Designing a minibinder against a DUF4166 domain protein

The surface this binder covered was mostly greasy, a stretch of leucines, prolines and aromatic rings with a few charged residues among them. It belongs to a DUF4166 domain-containing protein from Paracoccaceae, and the binder was a 79-residue, three-helix design. All structures and binding effects here are model predictions, not experimental findings.

Target sequence: MTETRSTHMTADVSRWQGHSSVRRGTSLWSRLLGQAFGFPAAGDQIPVEVTKTVTDSGEAWQRTFGARIFRSHLAATPHGMTERFGPFTFILGLTVENGVLHYPVDAGRLGPLPLPRWLLPSSEAREYVEGGVFRFDVKLRAPLTGDLLVHYQGTLTPATMDTRRPETST

Starting binder: MSRSDEEARRIFRRLREFLEEVKEYLGSPAVVRFLRLLKRAVRRLGRRSDNPSVKYYSRELYREIKEVLRESEEILALQ

Modelled complex:
């Protein structure tokens, strides 16, 4: 390992920005879950910032939707990908359909306690590039009832983790 | 009983059933963190609701979570 690579990898923190629309579910259950997890308020053209930091075991993600900050940690495992959010760990699948990446929630745990199926949210999380722009579309439905929890979709300005400015490359 | 009251009763019943399973894991810091998150969310929901049934069920669940948290603090202190 070289110091040169470590120096150029001072951008082990990468930042992305864009905008998102957010819709929230209105049922009692959806409101309780939204309050417990602090989902962003509904709105259009909400500023989004994503900060990704490389860690020993994966990546720490900080997502900012307006004034709301969400932190999670993503890690690859021999059996899939995990996302740790607060005291929860979710096991995410990865499928590709028509050039679109999907991240369904396959399982979850609360610490060592496996979550029963009726407590797993139903998820359709898609990420794709369209017209040269990175796009995301995430819809979560509440466990038990199937009510909408949150639907957010938007764009992020492309950023590369190994980028130097194109006009300033040496 | 209205549909809103029946929805509240069903949801809070399920949460109390899950709370019973959680009691098997009170030595886990993750479980304790969950209980603190749930306690805060339930209190806020009850304080902001205009529905008397929601206020009643949320108050009852809040009390139960507080008692479970007191027990968990004793368990973690022994570790």
């Amino acid at each position: 390992m070289t110091e040169t690579r470590s120096t150029h990898m001072t951008a082990d923190v990468s930042r992305w920005q864009g905008h998102s629309s957010v819709r929230r579910g209105t049922s009692l259950w959806s409101r309780l879950l939204g309050q417990a997890f602090g989902f962003p308020a509904a709105g259009d053209q909400i500023p989004v910032e994503v900060t990704k930091t490389v860690t020993d075991s994966g990546e720490a993600w900080q997502r900012t939707f307006g004034a709301r900050i969400f932190r999670s940690h993503l890690a690859a495992t021999p059996h899939g990908m995990t996302e740790r959010f607060g005291p929860f760990t979710f096991i995410l699948g990865l499928t590709v359909e028509n050039g679109v990446l999907h991240y369904p929630v396959d399982a979850g745990r609360l610490g060592p306690l496996p979550l029963p199926r009726w407590l797993l949210p139903s998820s359709e999380a898609r990420e794709y590039v369209e017209g040269g722009v990175f796009r995301f579309d995430v819809k979560l439905r509440a466990p038990l009832t199937g009510d909408l929890l949150v639907h957010y979709q938007g764009t992020l300005t492309p950023a590369t983790m190994d980028t130097r400015r194109p006009e300033t490359s040496t | 009983m209205s549909r809103s009251d029946e929805e509240a009763r069903r949801i809070f019943r399920r949460l109390r059933e899950f709370l019973e399973e959680v009691k098997e894991y009170l030595g886990s810091p993750a479980v304790v963190r969950f209980l603190r998150l749930l306690k805060r969310a339930v209190r806020r929901l009850g304080r902001r609701s205009d529905n008397p049934s929601v206020k009643y069920y949320s108050r009852e669940l809040y009390r139960e979570i507080k008692e479970v948290l007191r027990e968990s603090e004793e368990i973690l202190a022994l570790q």

Each candidate added mutations to the working design, the best binder up to that point, and was compared with it.

The first was R14K+R44F. On the binder's first helix, R14 lay against target W118 and L144; on the second, R44 met target Q35. By the model's reckoning, the variant was a stronger binder, and both mutations were kept. The new side chains had the same partners as the old, so the contacts do not explain the gain.

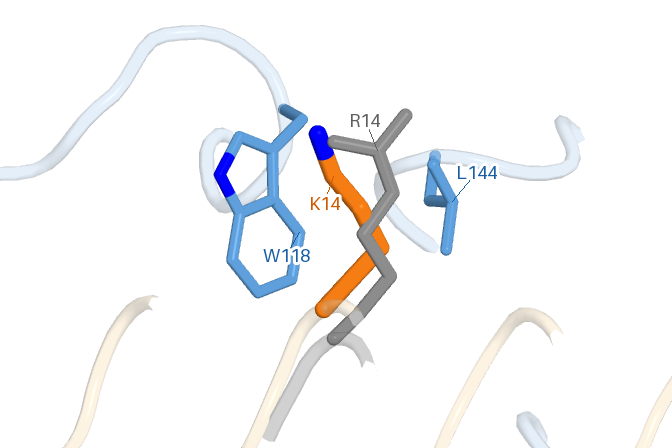
R14K beside target W118 and L144, with the old side chain in gray, the new one in orange and target residues in blue. The close-ups each come from a single predicted structure, whose polar contacts are dashed; a bond that most other predictions lack is treated as absent in the text.

F34H changed a second-helix ring resting on target F88 and L110. Predicted binding was far weaker, and the model could not place the binder with confidence. Histidine is probably too polar for these oily neighbors.

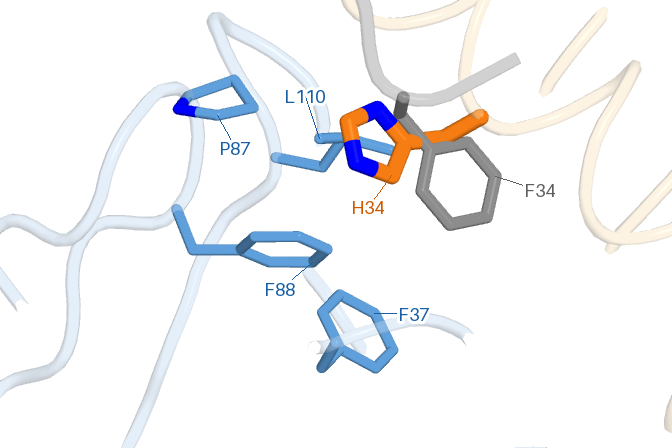
F34H with target F37, P87, F88 and L110.

In E7K+S28A, binder E7 had sat near the like charge of target D147, and the loop residue S28 against target P112. The computed call was worse. K7 found no lasting partner, A28 stayed on P112, and the binder shifted, pulling its I11 off target L28 and W29. That lost packing may have outweighed any relief from repulsion.

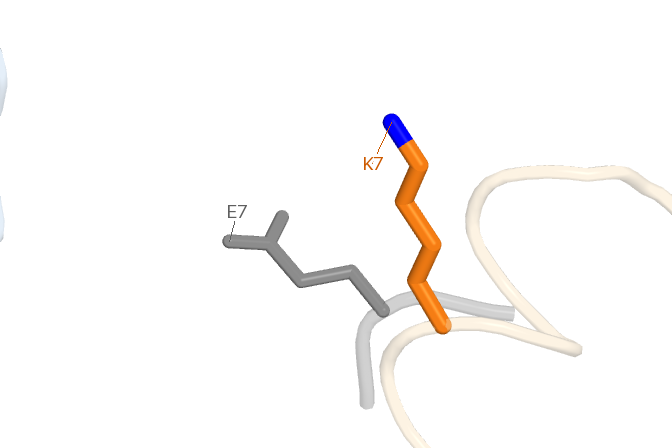
E7K, with the old binder laid onto the new pose and no target residue close enough to draw.

V22I+Y25F altered binder V22, which grazed target L113, and Y25, which leaned on target P112 and L113. The variant was predicted to engage the target less strongly. Both positions kept their contacts, leaving no evident cause.

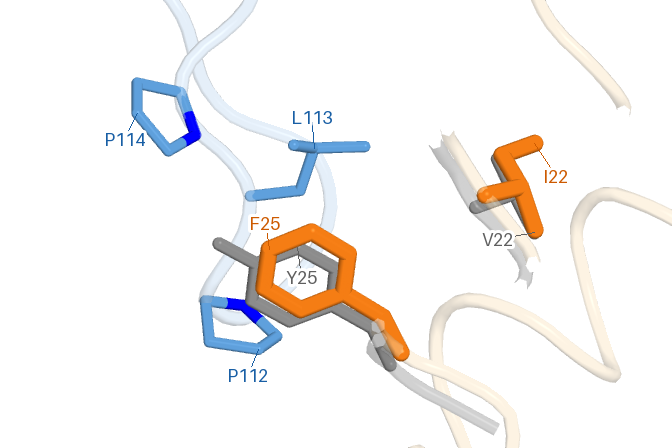
V22I and Y25F near target P112, L113 and P114.

L15A shortened a first-helix leucine that pressed against target W29. Relative to the working design, it made the modelled interaction far weaker. The binder moved, A15 ended up by target W118, and binder I11 left target L28 and W29. Alanine seems too small to support this part of the interface.

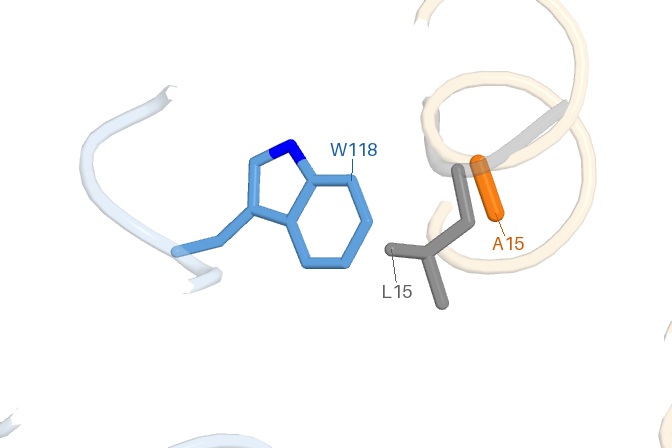
L15A and target W118, with the old binder laid onto the new pose.

Next came R10Y+F18D. Binder R10 touched target L144, while F18 nestled among target L110, L113, L115, P116, W118 and L119. The bottom line was much poorer predicted binding, with no reliable placement of the binder. Burying a charge in that hydrophobic pocket is the likely problem, though R10Y may have contributed.

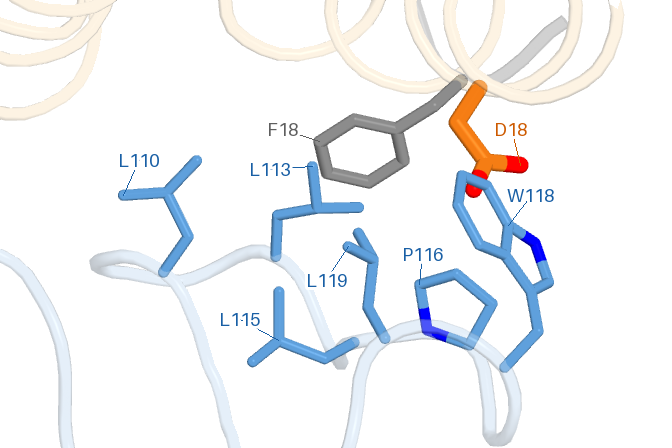
F18D among target L110, L113, L115, P116, W118 and L119, with the variant laid onto the earlier pose.

F18L+E21D changed the same ring, along with a binder glutamate that skimmed target L113. The model judged this a weaker binder. L18 reached only target W118, and D21 made no consistent contact. Leucine is suitably greasy but apparently fills the pocket less well.

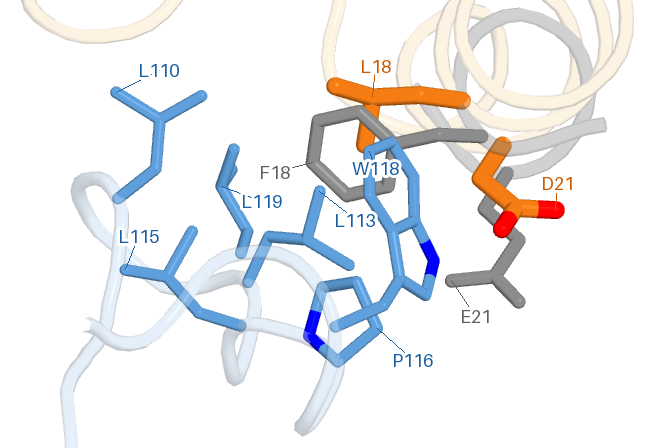
F18L and E21D with target L110, L113, L115, P116, W118 and L119.

L15W+L45A replaced the binder's leucine on target W29 and another that met target L28, R31 and L32. Computed binding was about on par with the working design, which was retained. In a shifted pose, W15 lay on target W118 and L119, while A45 lost touch. The large ring's new packing may have offset the losses.

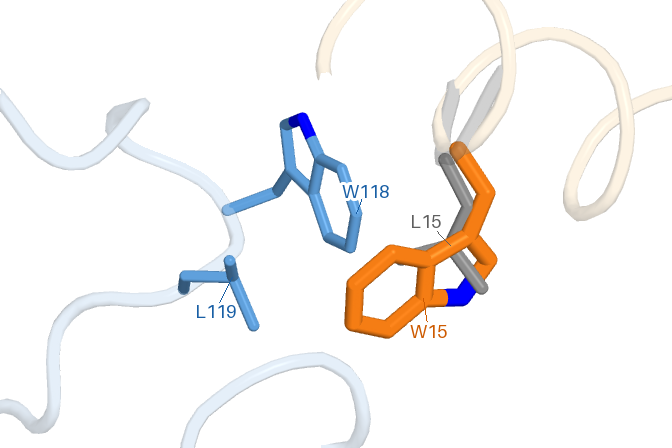
L15W with target W118 and L119, the old binder laid onto the new pose.

S4E changed a serine at the start of the first helix that had no regular target partner. The predicted verdict was better, and the mutation was carried forward. E4 formed a salt bridge with target R31, and binder E7 gained a hydrogen bond to the backbone of target W29. The charge pair plausibly anchored this end of the helix.

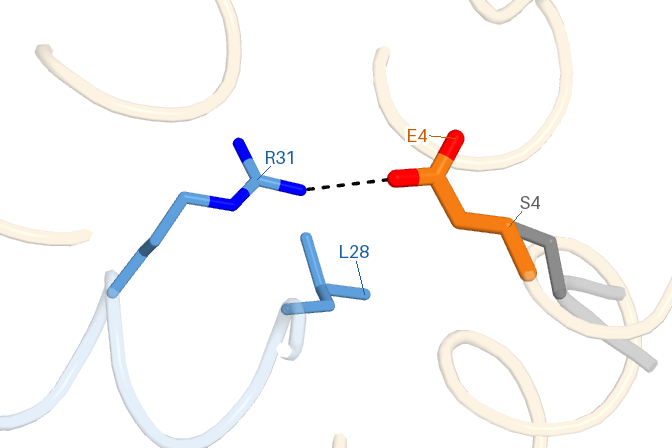
S4E near target L28 and R31.

A30D+L37M involved two second-helix residues resting on target P87, with A30 also touching target L110. In the model, the variant engaged the target more strongly, and it became the working design. D30 made a salt bridge with target R84 and lay against P87 and G111, while the binder's longer M37 reached both P87 and the target's F37. Either the charge pair or the added packing could account for the gain.

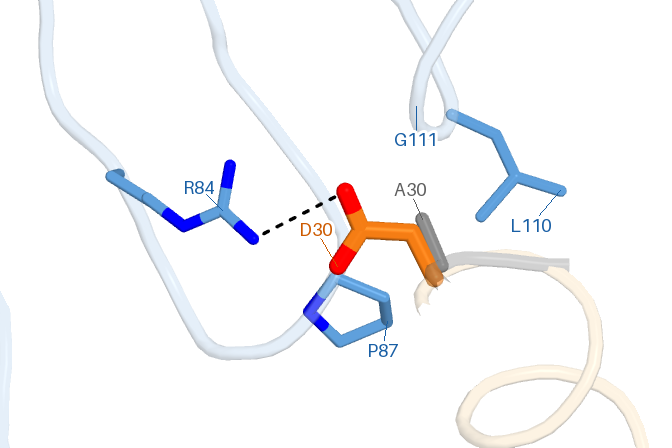
A30D with target R84, P87, L110 and G111.

In R33M+R48E, binder R33 had rested on target G86 and P87, whereas R48 had no stable contact. The pair left the predicted interaction about as strong and was not adopted. M33 covered the same loop and E48 stayed free, suggesting that position 33 contributes through packing more than charge.

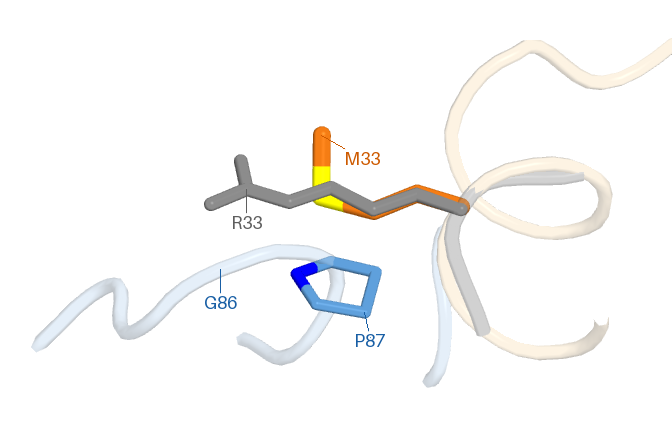
R33M beside target G86 and P87.

E4K+K14R changed the binder glutamate paired with target R31 and the lysine lying on target W118 and L144. The result was poorer predicted binding. R14 kept those neighbors, but the salt bridge vanished, as did binder E7's hydrogen bonds to the backbone of target L28 and W29. Putting a positive charge near R31 is the likelier cause, though the mutations were not separated.

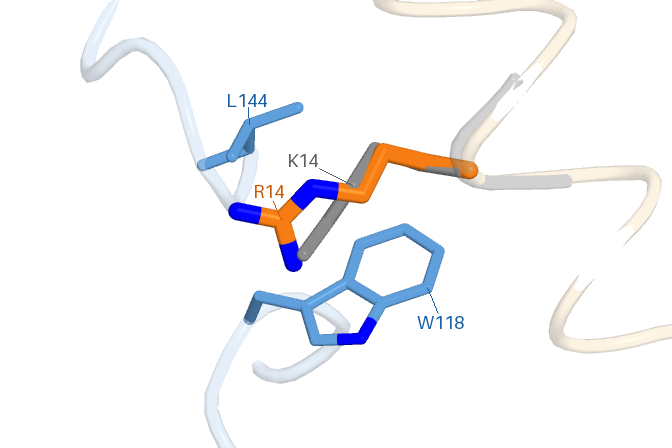
K14R beside target W118 and L144.

V42A trimmed a second-helix valine that only brushed target L32. By the model's estimate, this was a weaker binder. A42 still brushed L32, but binder E7 lost its hydrogen bond to target L28. The valine may help indirectly by holding the binder's helices in position.

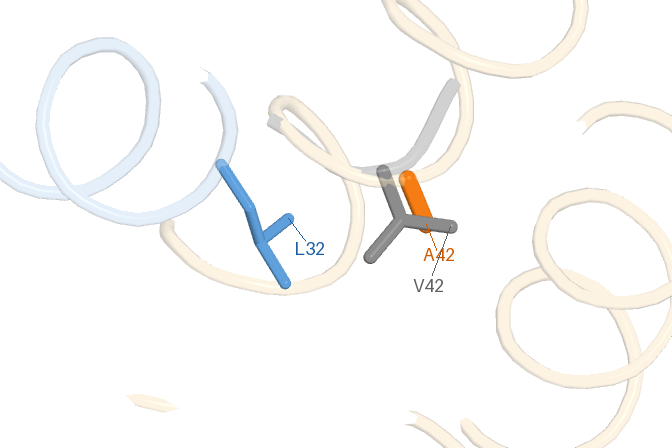
V42A near target L32.

In E7L+A8E, binder E7 had been hydrogen bonded to the backbone of target L28 and W29, and A8 lay at the fringe of L28. Predicted binding fell below that of the working design. L7 moved against target T145, E8 met L28, and binder E4's bridge to target R31 broke. Leucine's side chain cannot hydrogen bond, and E8 put a charge on a greasy residue, so either may have hurt.

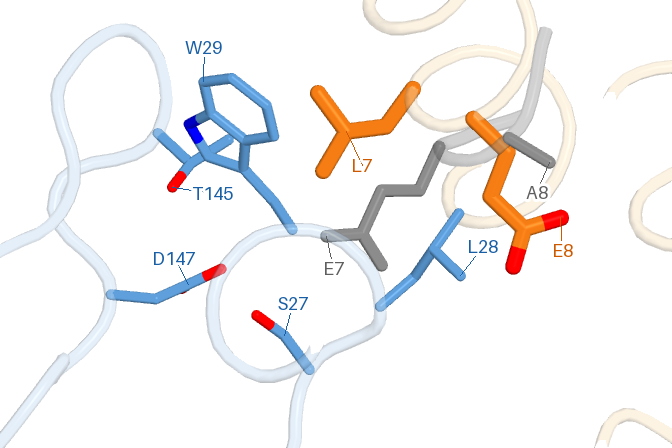
E7L and A8E with target S27, L28, W29, T145 and D147.

F18H+F44A replaced the binder's ring in the leucine-rich pocket and the one on target Q35. The computed call was far worse. A44 still met Q35, but H18 retained only a glancing contact with target L119. The poorly filled pocket probably explains much of the drop.

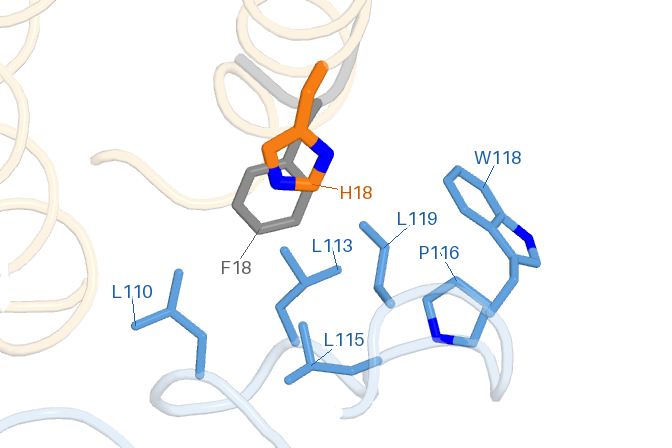
F18H with target L110, L113, L115, P116, W118 and L119.

R48E was then tried alone, reversing a binder charge that had no settled partner. The variant was expected to engage the target about as strongly, and the working design stood. E48 also found no partner, consistent with a position outside the interface.

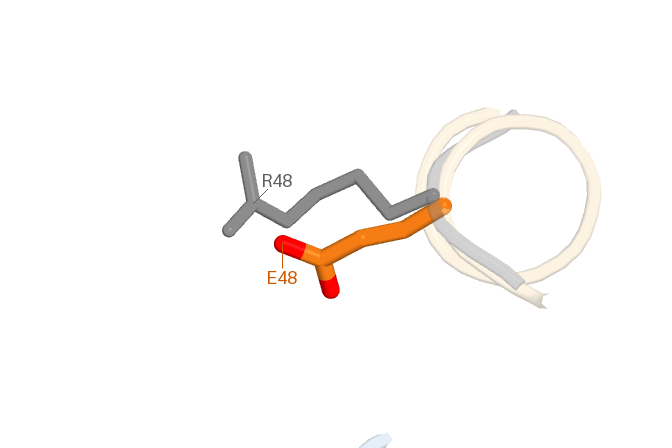
R48E, with no target residue close enough to draw.

E7D shortened the binder glutamate that bonded to the backbone of target L28 and W29, close to D147. It made the modelled interaction neither clearly stronger nor weaker and was not kept. D7 merely grazed L28, while binder E21 settled onto target L113. Those hydrogen bonds therefore appear dispensable, at least with aspartate here.

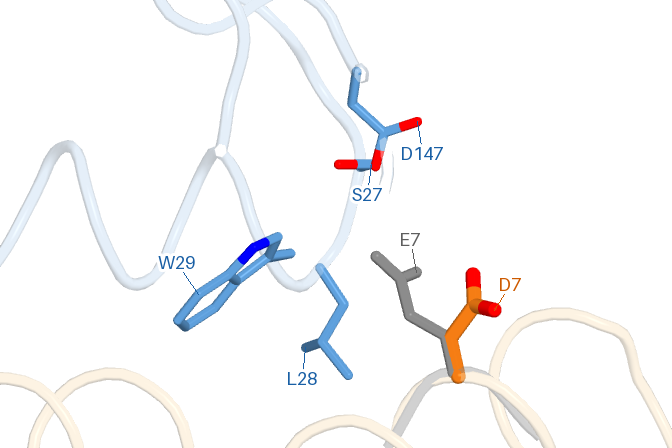
E7D with target S27, L28, W29 and D147.

The best design overall carried S4E+R14K+A30D+L37M+R44F. It was predicted to bind far better than the starting design, with a confidently modelled interface.

Final binder: MSREDEEARRIFRKLREFLEEVKEYLGSPDVVRFLRMLKRAVRFLGRRSDNPSVKYYSRELYREIKEVLRESEEILALQ

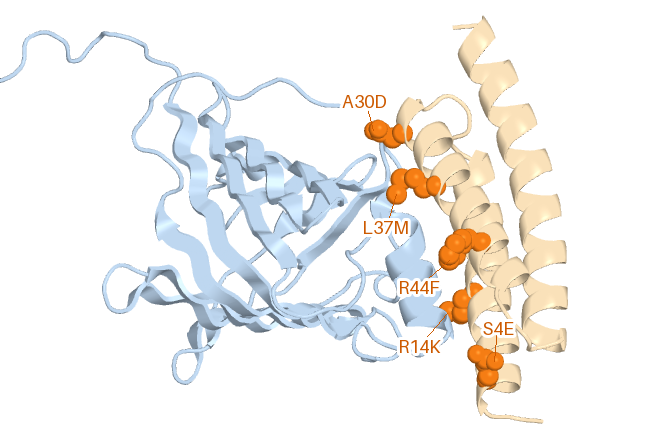
The final complex, with the target in pale blue, the binder in pale orange and side chains that differ from the start as orange spheres.

The predictions favor a hydrophobic center flanked by complementary charges. On the binder, that means phenylalanine at 18 for the pocket around target L113, W118 and L119, phenylalanine at 34 against target F88 and L110, and a bulky nonpolar residue at 15, where leucine meets target W29. They also favor valine over alanine at binder position 42.

Around that center, the model preferred binder E4 facing target R31 and an acidic residue at 7. Binder D30, facing target R84, helped in combination with M37, as K14 did with F44. Binder positions 33 and 48 tolerated the changes tried. The predictions argue against polar or charged replacements for F18 and F34, shrinking F18 or L15, and lysine at binder positions 4 or 7.